# Fitting a nanobody to a helical patch on archaeal NusA

A methionine sits on a helix of our target, with a pair of phenylalanines just before it in the chain and charged residues farther along. The target is NusA, a probable transcription termination protein from Archaea, and the binder is a nanobody of 118 residues.

Target sequence: MAKIKFDFDHMKFMALFEKITRTSVKDCIIDENQITFIIKWDNIGKAVGKNGSNVKLLERKLGKKIRIIKFDDDCAQFTQNLIYPLRNVMVEKEDNDIIITGPDTKTKALLIGRNSQNLRKLESILKRYFEIGDVKVQ

Starting nanobody: QVQLVESGGGLVQAGGSLRLSCAASGSVFSIGAMGWYRQAPGKERELVAAILIASGTTYYADSVKGRFTISRDNAKNTVYLQMNSLKPEDTAVYYCAALLLRPLKRYWGQGTQVTVSS

Predicted starting complex, target first:
């Protein structure tokens, strides 16, 4: 996914999300099998609902897996939130670049993805909110 | 069922301003979002600006960011599009749209012509 486009599907998903969860959504990212909602960090439990009830309802109504990610004003922390649940990964901002380190070749391959697809997507999401250069995996 | 009535279009010189209004009536309780689309001759209708009713979160197409502002009067079920620094490329029929959540359906106004001359 090279580009995130705001259109009718984004309006639909975001409006439904807010109606069901009674929270404010910041953004959503639509993939083939998954929708990721980005929310403000102080309401994540309300958005998920008791025993995940809101997520289950959203999945049924939208026909896609639902992921809820907490926005953070700290770019490195937001990067960490976006790559969850990958473990033992260090994220640092060096000058204008985001440096993701470790821990092994398998995890780095997952971060980069086929033809750097995952890395480019991560970079595009971050550039929506932050002034950054490259995202590098090492 | 929702009815949308646009107003405020017209002819304006480049660099000028217009303010579009869209009043919604009917089953307005179900409206989850409202917005403005535009369609220039020979082009597809494109989303220009939108506002989510519950949160007030706004969206703008890149081509209009910094020049256009969508706003809303909750008491009147009316949205506005303030268009500043208009360019000939903004010439189009502008359509108000409302997204109802029950049923999940988008409704359109009849459109209003905006013409920006150089």
């Amino acid at each position: 996914m090279a580009k995130i486009k705001f259109d009718f599907d984004h309006m639909k998903f975001m409006a439904l999300f807010e109606k069901i969860t009674r929270t404010s959504v910041k953004d959503c990212i639509i993939d083939e099998n998954q929708i990721t909602f980005i929310i403000k960090w102080d309401n994540i439990g309300k958005a998920v609902g008791k025993n995940g009830s809101n997520v289950k309802l959203l999945e049924r109504k939208l026909g896609k897996k639902i992921r809820i990610i907490k926005f953070d004003d700290d770019c490195a922390q937001f990067t960490q939130n976006l790559i969850y649940p990958l473990r033992n990964v260090m994220v640092e901002k060096e000058d204008n670049d985001i440096i993701i380190t470790g821990p092994d070749t398998k995890t780095k391959a997952l971060l980069i993805g086929r033809n750097s697809q995952n890395l480019r997507k991560l970079e595009s999401i971050l550039k929506r909110y932050f002034e950054i250069g490259d995202v590098k995996v090492q | 069922q929702v009815q949308l009535v646009e107003s405020g279009g017209g002819l304006v010189q480049a660099g000028g301003s217009l303010r579009l209004s869209c009043a919604a009536s009917g089953s307005v309780f179900s409206i989850g979002a409202m917005g403005w689309y535009r369609q220039a001759p020979g082009k597809e209708r494109e989303l220009v600006a939108a506002i989510l009713i519950a949160s007030g979160t706004t969206y703008y197409a890149d081509s209009v960011k910094g020049r256009f502002t969508i706003s809303r009067d909750n008491a009147k079920n009316t949205v506005y599009l303030q268009m500043n620094s208009l360019k000939p490329e903004d010439t189009a029929v502008y359509y108000c749209a409302a997204l109802l959540l029950r049923p999940l359906k988008r409704y359109w106004g009849q459109g209003t012509q905006v013409t920006v001359s150089s």

Every structure and outcome here is computed, and none has been measured in an experiment. Residues are numbered sequentially along each chain, without an antibody numbering scheme.

That methionine is the target's M11. In the starting model, the binder's L47, A50 and L99 gather around it. The binder's L52 covers the target's M14 and A15, while its L101 reaches A15, L16 and K19. Each mutant is compared with the parent sequence, meaning the best design up to that point, and every swap is in the binder.

## 1. L52Q

Does predicted binding go down after L52Q? Yes, by a large margin.

The leucine, in CDR2, rests against the target's helical M14 and A15. With glutamine there, the complex cannot be modelled reliably, so there are no new contacts to read. A polar amide is plausibly a poor match for these nonpolar neighbors, and L52 stays.

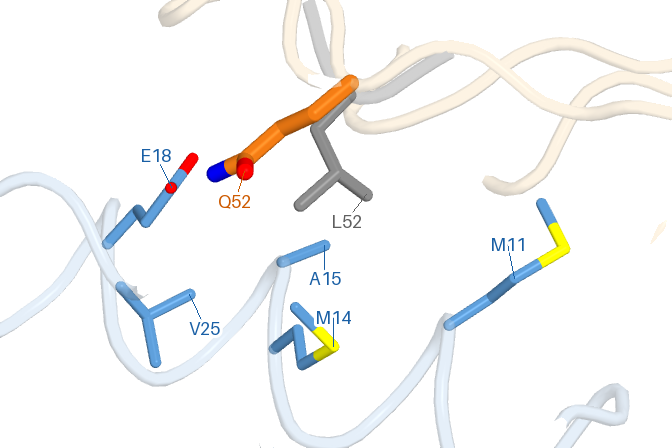
L52Q laid onto the parent's pose near the target's M11, M14, A15 and E18, with the old side chain gray, the new one orange and target residues blue. Each close-up shows one of several predicted models, with close polar atoms joined by dashes; the text goes by what most predictions agree on, which may be fewer bonds.

## 2. A54F

What affinity change is expected for A54F? An increase.

Alanine at this CDR2 position only grazes the target's E18. Phenylalanine lies against E18 and extends to R22 and T23 in the loop beyond the helix. Even charged residues have stretches of hydrocarbon that a ring can cover, which probably explains the gain, although the binder's L52 slips away from M14. This mutant becomes the parent sequence.

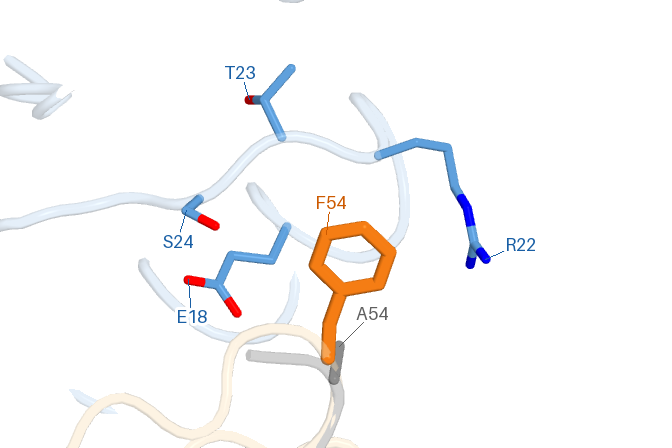
A54F beside the target's E18, R22, T23 and S24.

## 3. F54S

Is F54S predicted to bind more strongly than the parent sequence, or more weakly? More weakly.

Serine gives up the ring's contacts with R22 and T23 and, like the original alanine, hardly reaches E18. The target is polar here, but a small hydroxyl seems to be no substitute for covering its surface. F54 is kept.

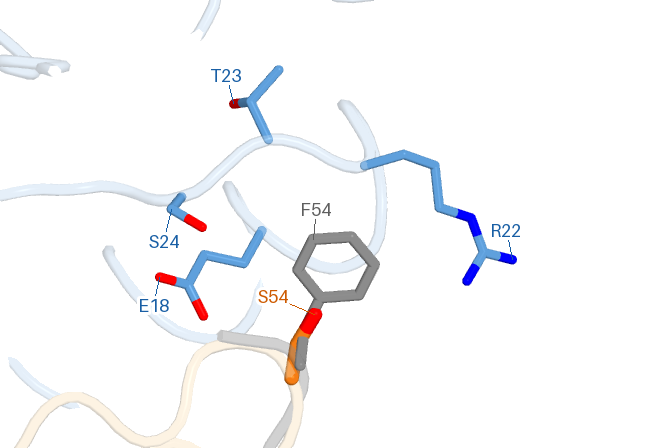
F54S with the target's E18, R22, T23 and S24.

## 4. Y59V

What's the computed verdict on Y59V? Unfavorable: binding weakens.

This CDR2 tyrosine touches the target's F6 and M14 and hydrogen-bonds to the backbone of K26, in a strand. Valine retains only F6, apparently too short to span the patch. Elsewhere, the binder's L52 regains M14, but its R102 comes close to the target's K19, a pairing of positive charges that may add to the cost. The swap is dropped.

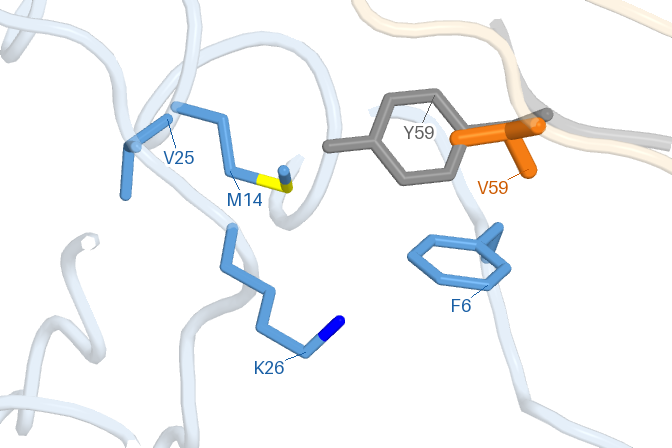
Y59V among the target's F6, M14, V25 and K26.

## 5. L52R

Does L52R lower the predicted affinity? Yes, it does.

In the current parent, the leucine contacts the target's A15 and E18. Arginine keeps both, adds M14, forms a salt bridge with E18 and hydrogen-bonds to the backbone of V25.

Its neighbors in the binder lose out, however: F54 leaves T23, Y59 leaves M14, and S55 loses its backbone hydrogen bond to E18. Making room for a long, charged side chain may cost more than the salt bridge returns. The parent keeps its leucine.

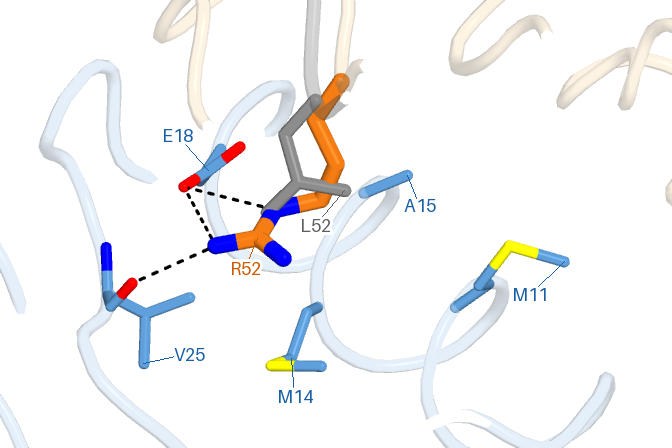
L52R near the target's M14, A15, E18 and V25.

## 6. Y59F/L99Q/R106E

How is affinity expected to change with Y59F/L99Q/R106E? It rises.

Without the tyrosine hydroxyl, position 59 loses its hydrogen bond to the target's K26. The ring now lies against K26 and M14 and lets go of F6. In CDR3, L99 touched F8, M11 and K12, whereas Q99 touches only K12. Position 106 reverses its charge and stays against F8.

Meanwhile, the binder's framework residue Y37 moves onto F8 and M11, and L52 returns to M14. That repacking may help, as may a less positive CDR3 facing a helix that bears lysines. No swap can be credited individually, and all three enter the parent sequence.

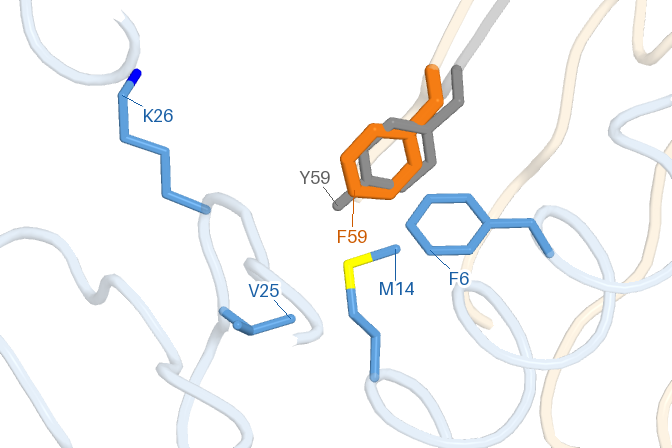
The Y59F swap with the target's F6, M14, V25 and K26.

## 7. L52Q

On this new parent, does L52Q make a stronger or a weaker binder? A much weaker one, by prediction.

This time there is a pose to inspect. Glutamine keeps the leucine's contacts with the target's M14, A15 and E18, and adds a hydrogen bond to the backbone of A15. The contacts alone don't explain the drop. One possibility is that stripping water from the amide costs more than that bond repays. L52 remains.

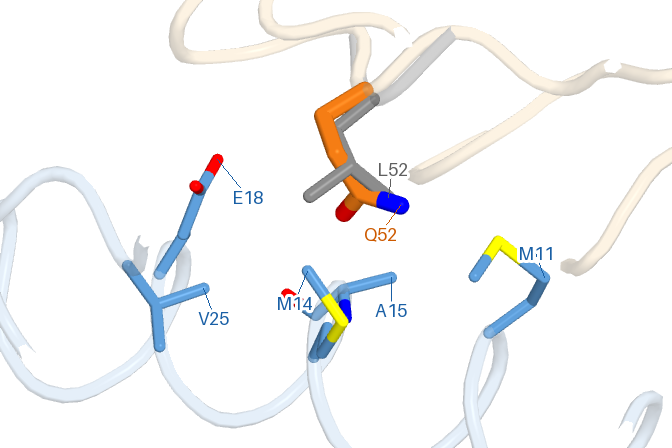
L52Q against the target's M14, A15 and E18.

## 8. L52F

Where does the prediction land on L52F? On the unfavorable side, with weaker binding.

Phenylalanine holds on to the target's M14 and A15, gains F6 and M11, and loses E18. The binder's Q99 also picks up M11. Since this swap is nonpolar too, hydrophobicity alone is evidently not enough. Taken with glutamine and arginine, it suggests that leucine's size and shape matter as well, and the parent is unchanged.

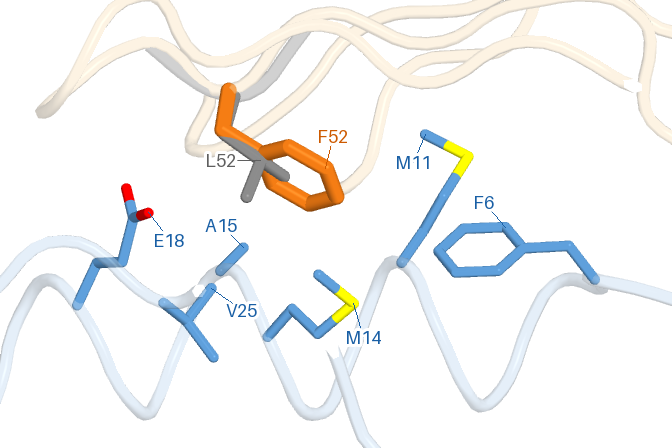
L52F surrounded by the target's F6, M11, M14, A15 and E18.

## 9. G32N

Does modelled binding fall with G32N? Yes, steeply.

This CDR1 glycine just brushes the target's A15, and asparagine makes only glancing contact with A15 and K19. In the binder's framework, Y37 loses M11 while D62 gains K3.

These modest shifts hardly account for so large a loss. Glycine can adopt backbone angles that are costly for other residues, and the loop may depend on that freedom. G32 stays.

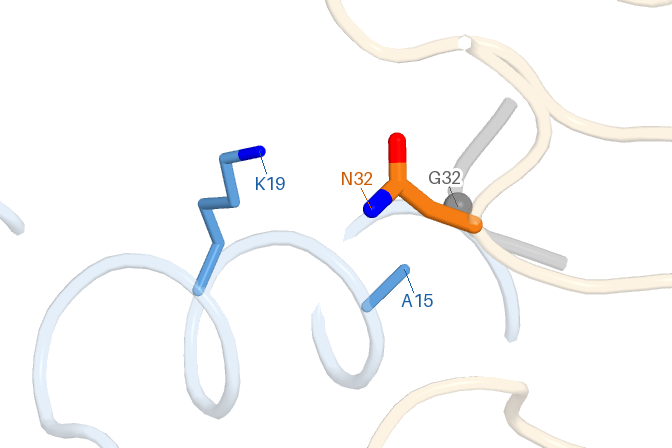
G32N next to the target's A15 and K19.

## 10. A50F

What should A50F do to affinity, according to the model? Increase it.

Alanine at this CDR2 position touches only the target's M11. Phenylalanine reaches F6, M11 and M14 together, and the binder's T57 gains a hydrogen bond to S24.

Methionine's flexible, sulfur-containing side chain is a good partner for an aromatic ring, and the phenylalanine probably fills space that alanine left empty. It meets much the same patch as the ring tried at position 52, but here the leucine stays in place beside it. A50F joins the parent sequence.

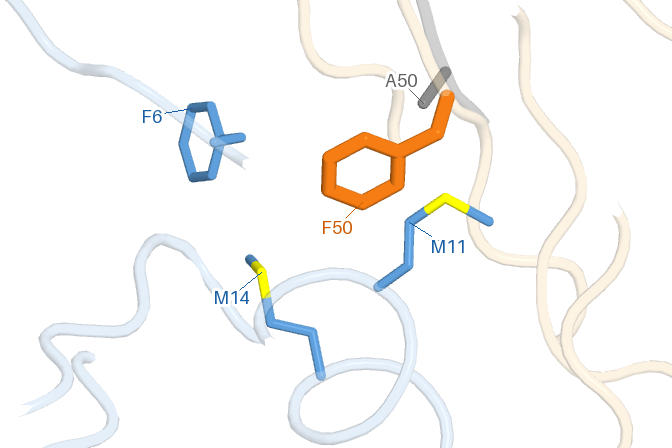
A50F facing the target's F6, M11 and M14.

## 11. F59N/Q99M/L104K

Is F59N/Q99M/L104K expected to be a stronger binder than its parent, or a weaker one? A weaker one.

F59 now spans the target's F6, M14 and K26. Asparagine keeps the first two and trades K26 for a hydrogen bond to D27. Methionine at 99 adds F8 to glutamine's contacts with M11 and K12. In CDR3, L104 lay against K12 and L16, but lysine abandons both and sits near the target's similarly charged K61.

Elsewhere, the binder's Y37 and W108 lose F8, T57 switches from S24 to the V25 backbone, F50 gains H10 and A61 gains F6. The lysine is a reasonable suspect, but the swaps can't be separated, and none is kept.

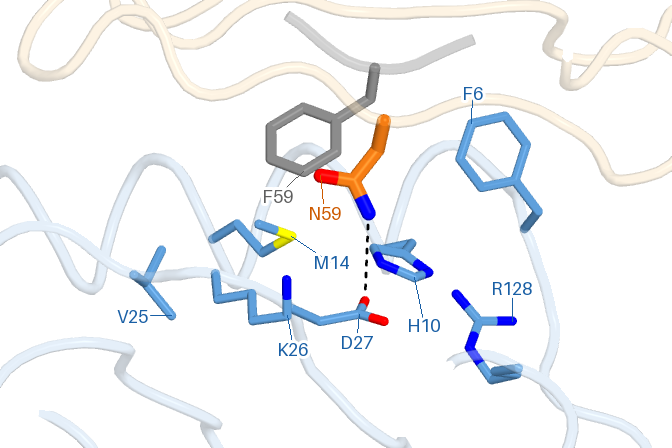
The F59N swap near the target's F6, M14, K26 and D27.

## 12. F54S/S55G/E106A

What's the modelled verdict on F54S/S55G/E106A? Unfavorable, as binding is reduced.

Serine at 54 hydrogen-bonds to the target's E18 but gives up the ring's coverage of E18, R22 and T23. S55 bonded to E18 through both backbone and side chain and touched S24, whereas glycine merely skims E18. E106 had only light contact with F8 and K12, and alanine has no lasting contact at all. The binder's T57 also loses S24, and F59 loses F6.

F54S already lowered predicted binding on its own, so it probably contributes here. The parent sequence stands.

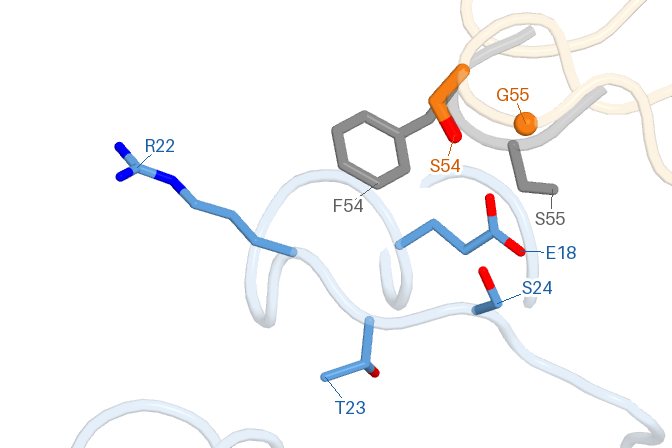
F54S and S55G alongside the target's E18, R22, T23 and S24.

## 13. A33S

Does A33S bring predicted binding down? No, it stays about level.

This CDR1 alanine sits lightly against the target's M11 and A15. Serine settles more closely on M11 and hydrogen-bonds to its backbone. The bond may only just pay for burying a hydroxyl, and the parent keeps A33.

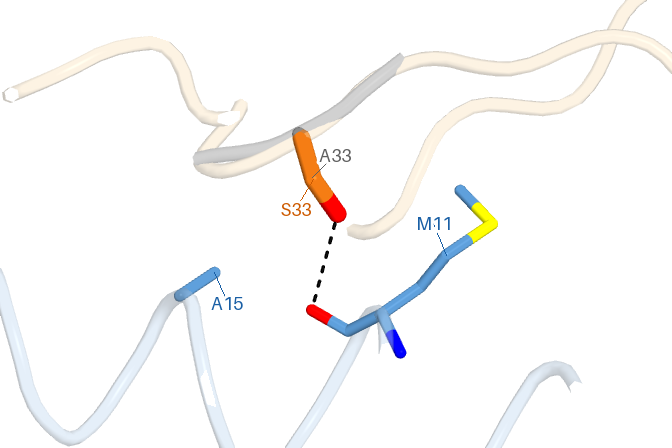
A33S by the target's M11 and A15.

## 14. G32L/A33T/A97W

Which way is affinity expected to move with G32L/A33T/A97W? Downward.

Leucine at 32 firms up glycine's faint contact with the target's A15, while threonine at 33 stays as loosely engaged with M11 and A15 as alanine was. In CDR3, A97 scarcely reached M11, and tryptophan presses against both F8 and M11. The binder's L47 gains M11, and Q99 bonds to the backbone of F8 and K12.

In exchange, the binder's L101 loses A15, L104 loses L16 and T57 loses S24. The added bulk may displace CDR3, or losing the glycine may matter again. With the cause unresolved, all three swaps are discarded.

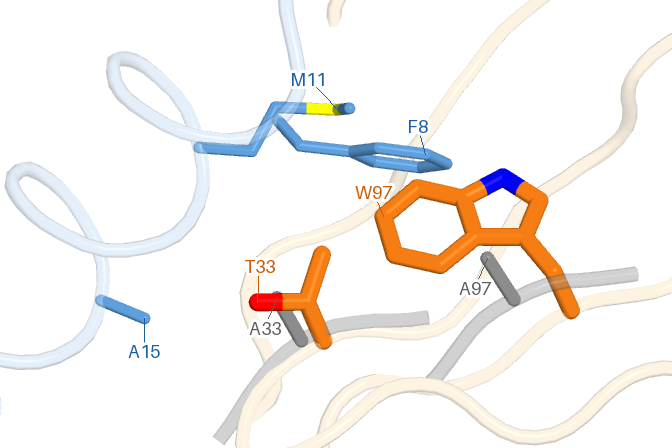
A97W and A33T with the target's F8, M11 and A15.

## 15. T57N

Is T57N predicted to be stronger or weaker than the parent? Neither: it binds about equally.

Threonine at this CDR2 position hydrogen-bonds to the target's S24, and asparagine bonds to the backbone of V25 instead. One polar link to the loop seems about as good as the other, so T57 is retained.

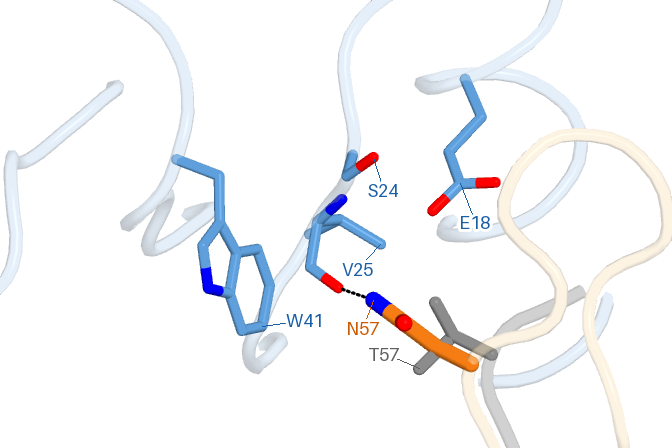
T57N near the target's E18, S24 and V25.

## 16. G32Y

How does G32Y fare in the prediction? Very unfavorably, with far weaker binding.

Where glycine only brushed the target's A15, tyrosine leans on K19 and hydrogen-bonds to it. But the binder's S55 and T57 both lose S24, and L104 loses L16.

Every mutant that replaces G32 has lower predicted affinity, whether the replacement is an amide, an aromatic or, alongside other swaps, a leucine. This suggests that the position needs glycine's small size or backbone freedom. The swap is not kept.

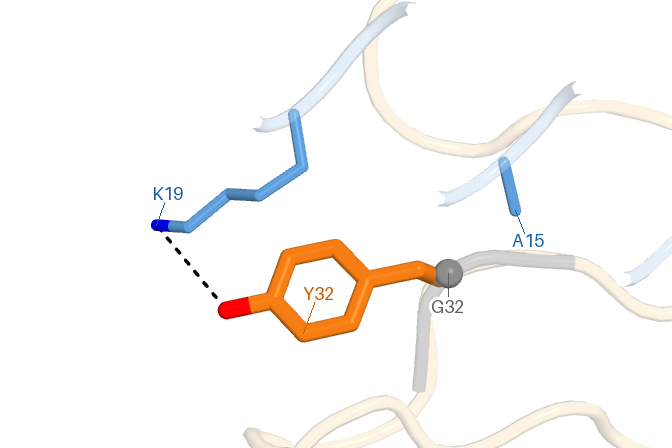
G32Y beside the target's A15 and K19.

## What this target wants

The best design is mutant 10, which carries A50F/A54F/Y59F/L99Q/R106E. Its interface is modelled with confidence, and its predicted binding is far better than that of the starting nanobody.

Final nanobody: QVQLVESGGGLVQAGGSLRLSCAASGSVFSIGAMGWYRQAPGKERELVAFILIFSGTTFYADSVKGRFTISRDNAKNTVYLQMNSLKPEDTAVYYCAAQLLRPLKEYWGQGTQVTVSS

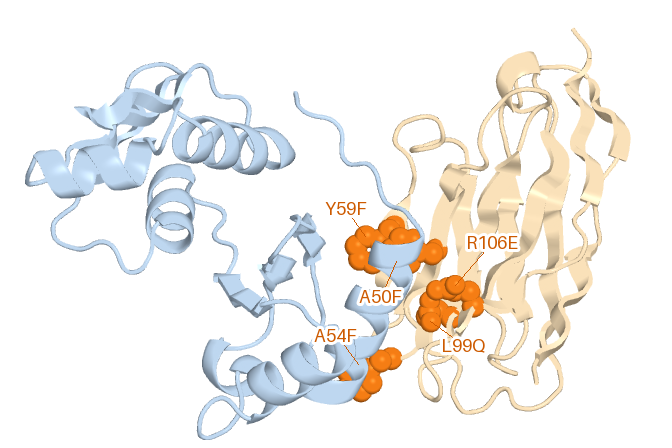
The whole final complex, with the target pale blue, the binder pale orange and the side chains that differ from the start shown as orange spheres.

The predictions favor aromatic cover for the target's hydrophobic patch of F6, F8, M11 and M14. The binder's F50 and F59 supply it from CDR2, with help from Y37, W108 and the nonpolar L47 in the framework. Along the helix, leucines fit well: L52 over M14, A15 and E18, and L101 and L104 over the stretch from K12 to K19. Q99 and E106 belong to the best design, though their individual value is unknown.

Where the helix gives way to a loop, the models favor a ring at binder position 54 across the target's E18, R22 and T23. Small polar residues sit beside it, with S55 bonding to E18 and either threonine or asparagine at 57 bonding to the loop. Position 33 tolerates alanine or serine.

The predictions argue against replacing the binder's G32 or L52, shrinking the rings at 54 or 59 and, more tentatively, putting positive charge near the target's K19 or K61. On this surface, they favor filling empty space with a well-placed ring, while an extra hydrogen bond or salt bridge gives no assurance of a gain.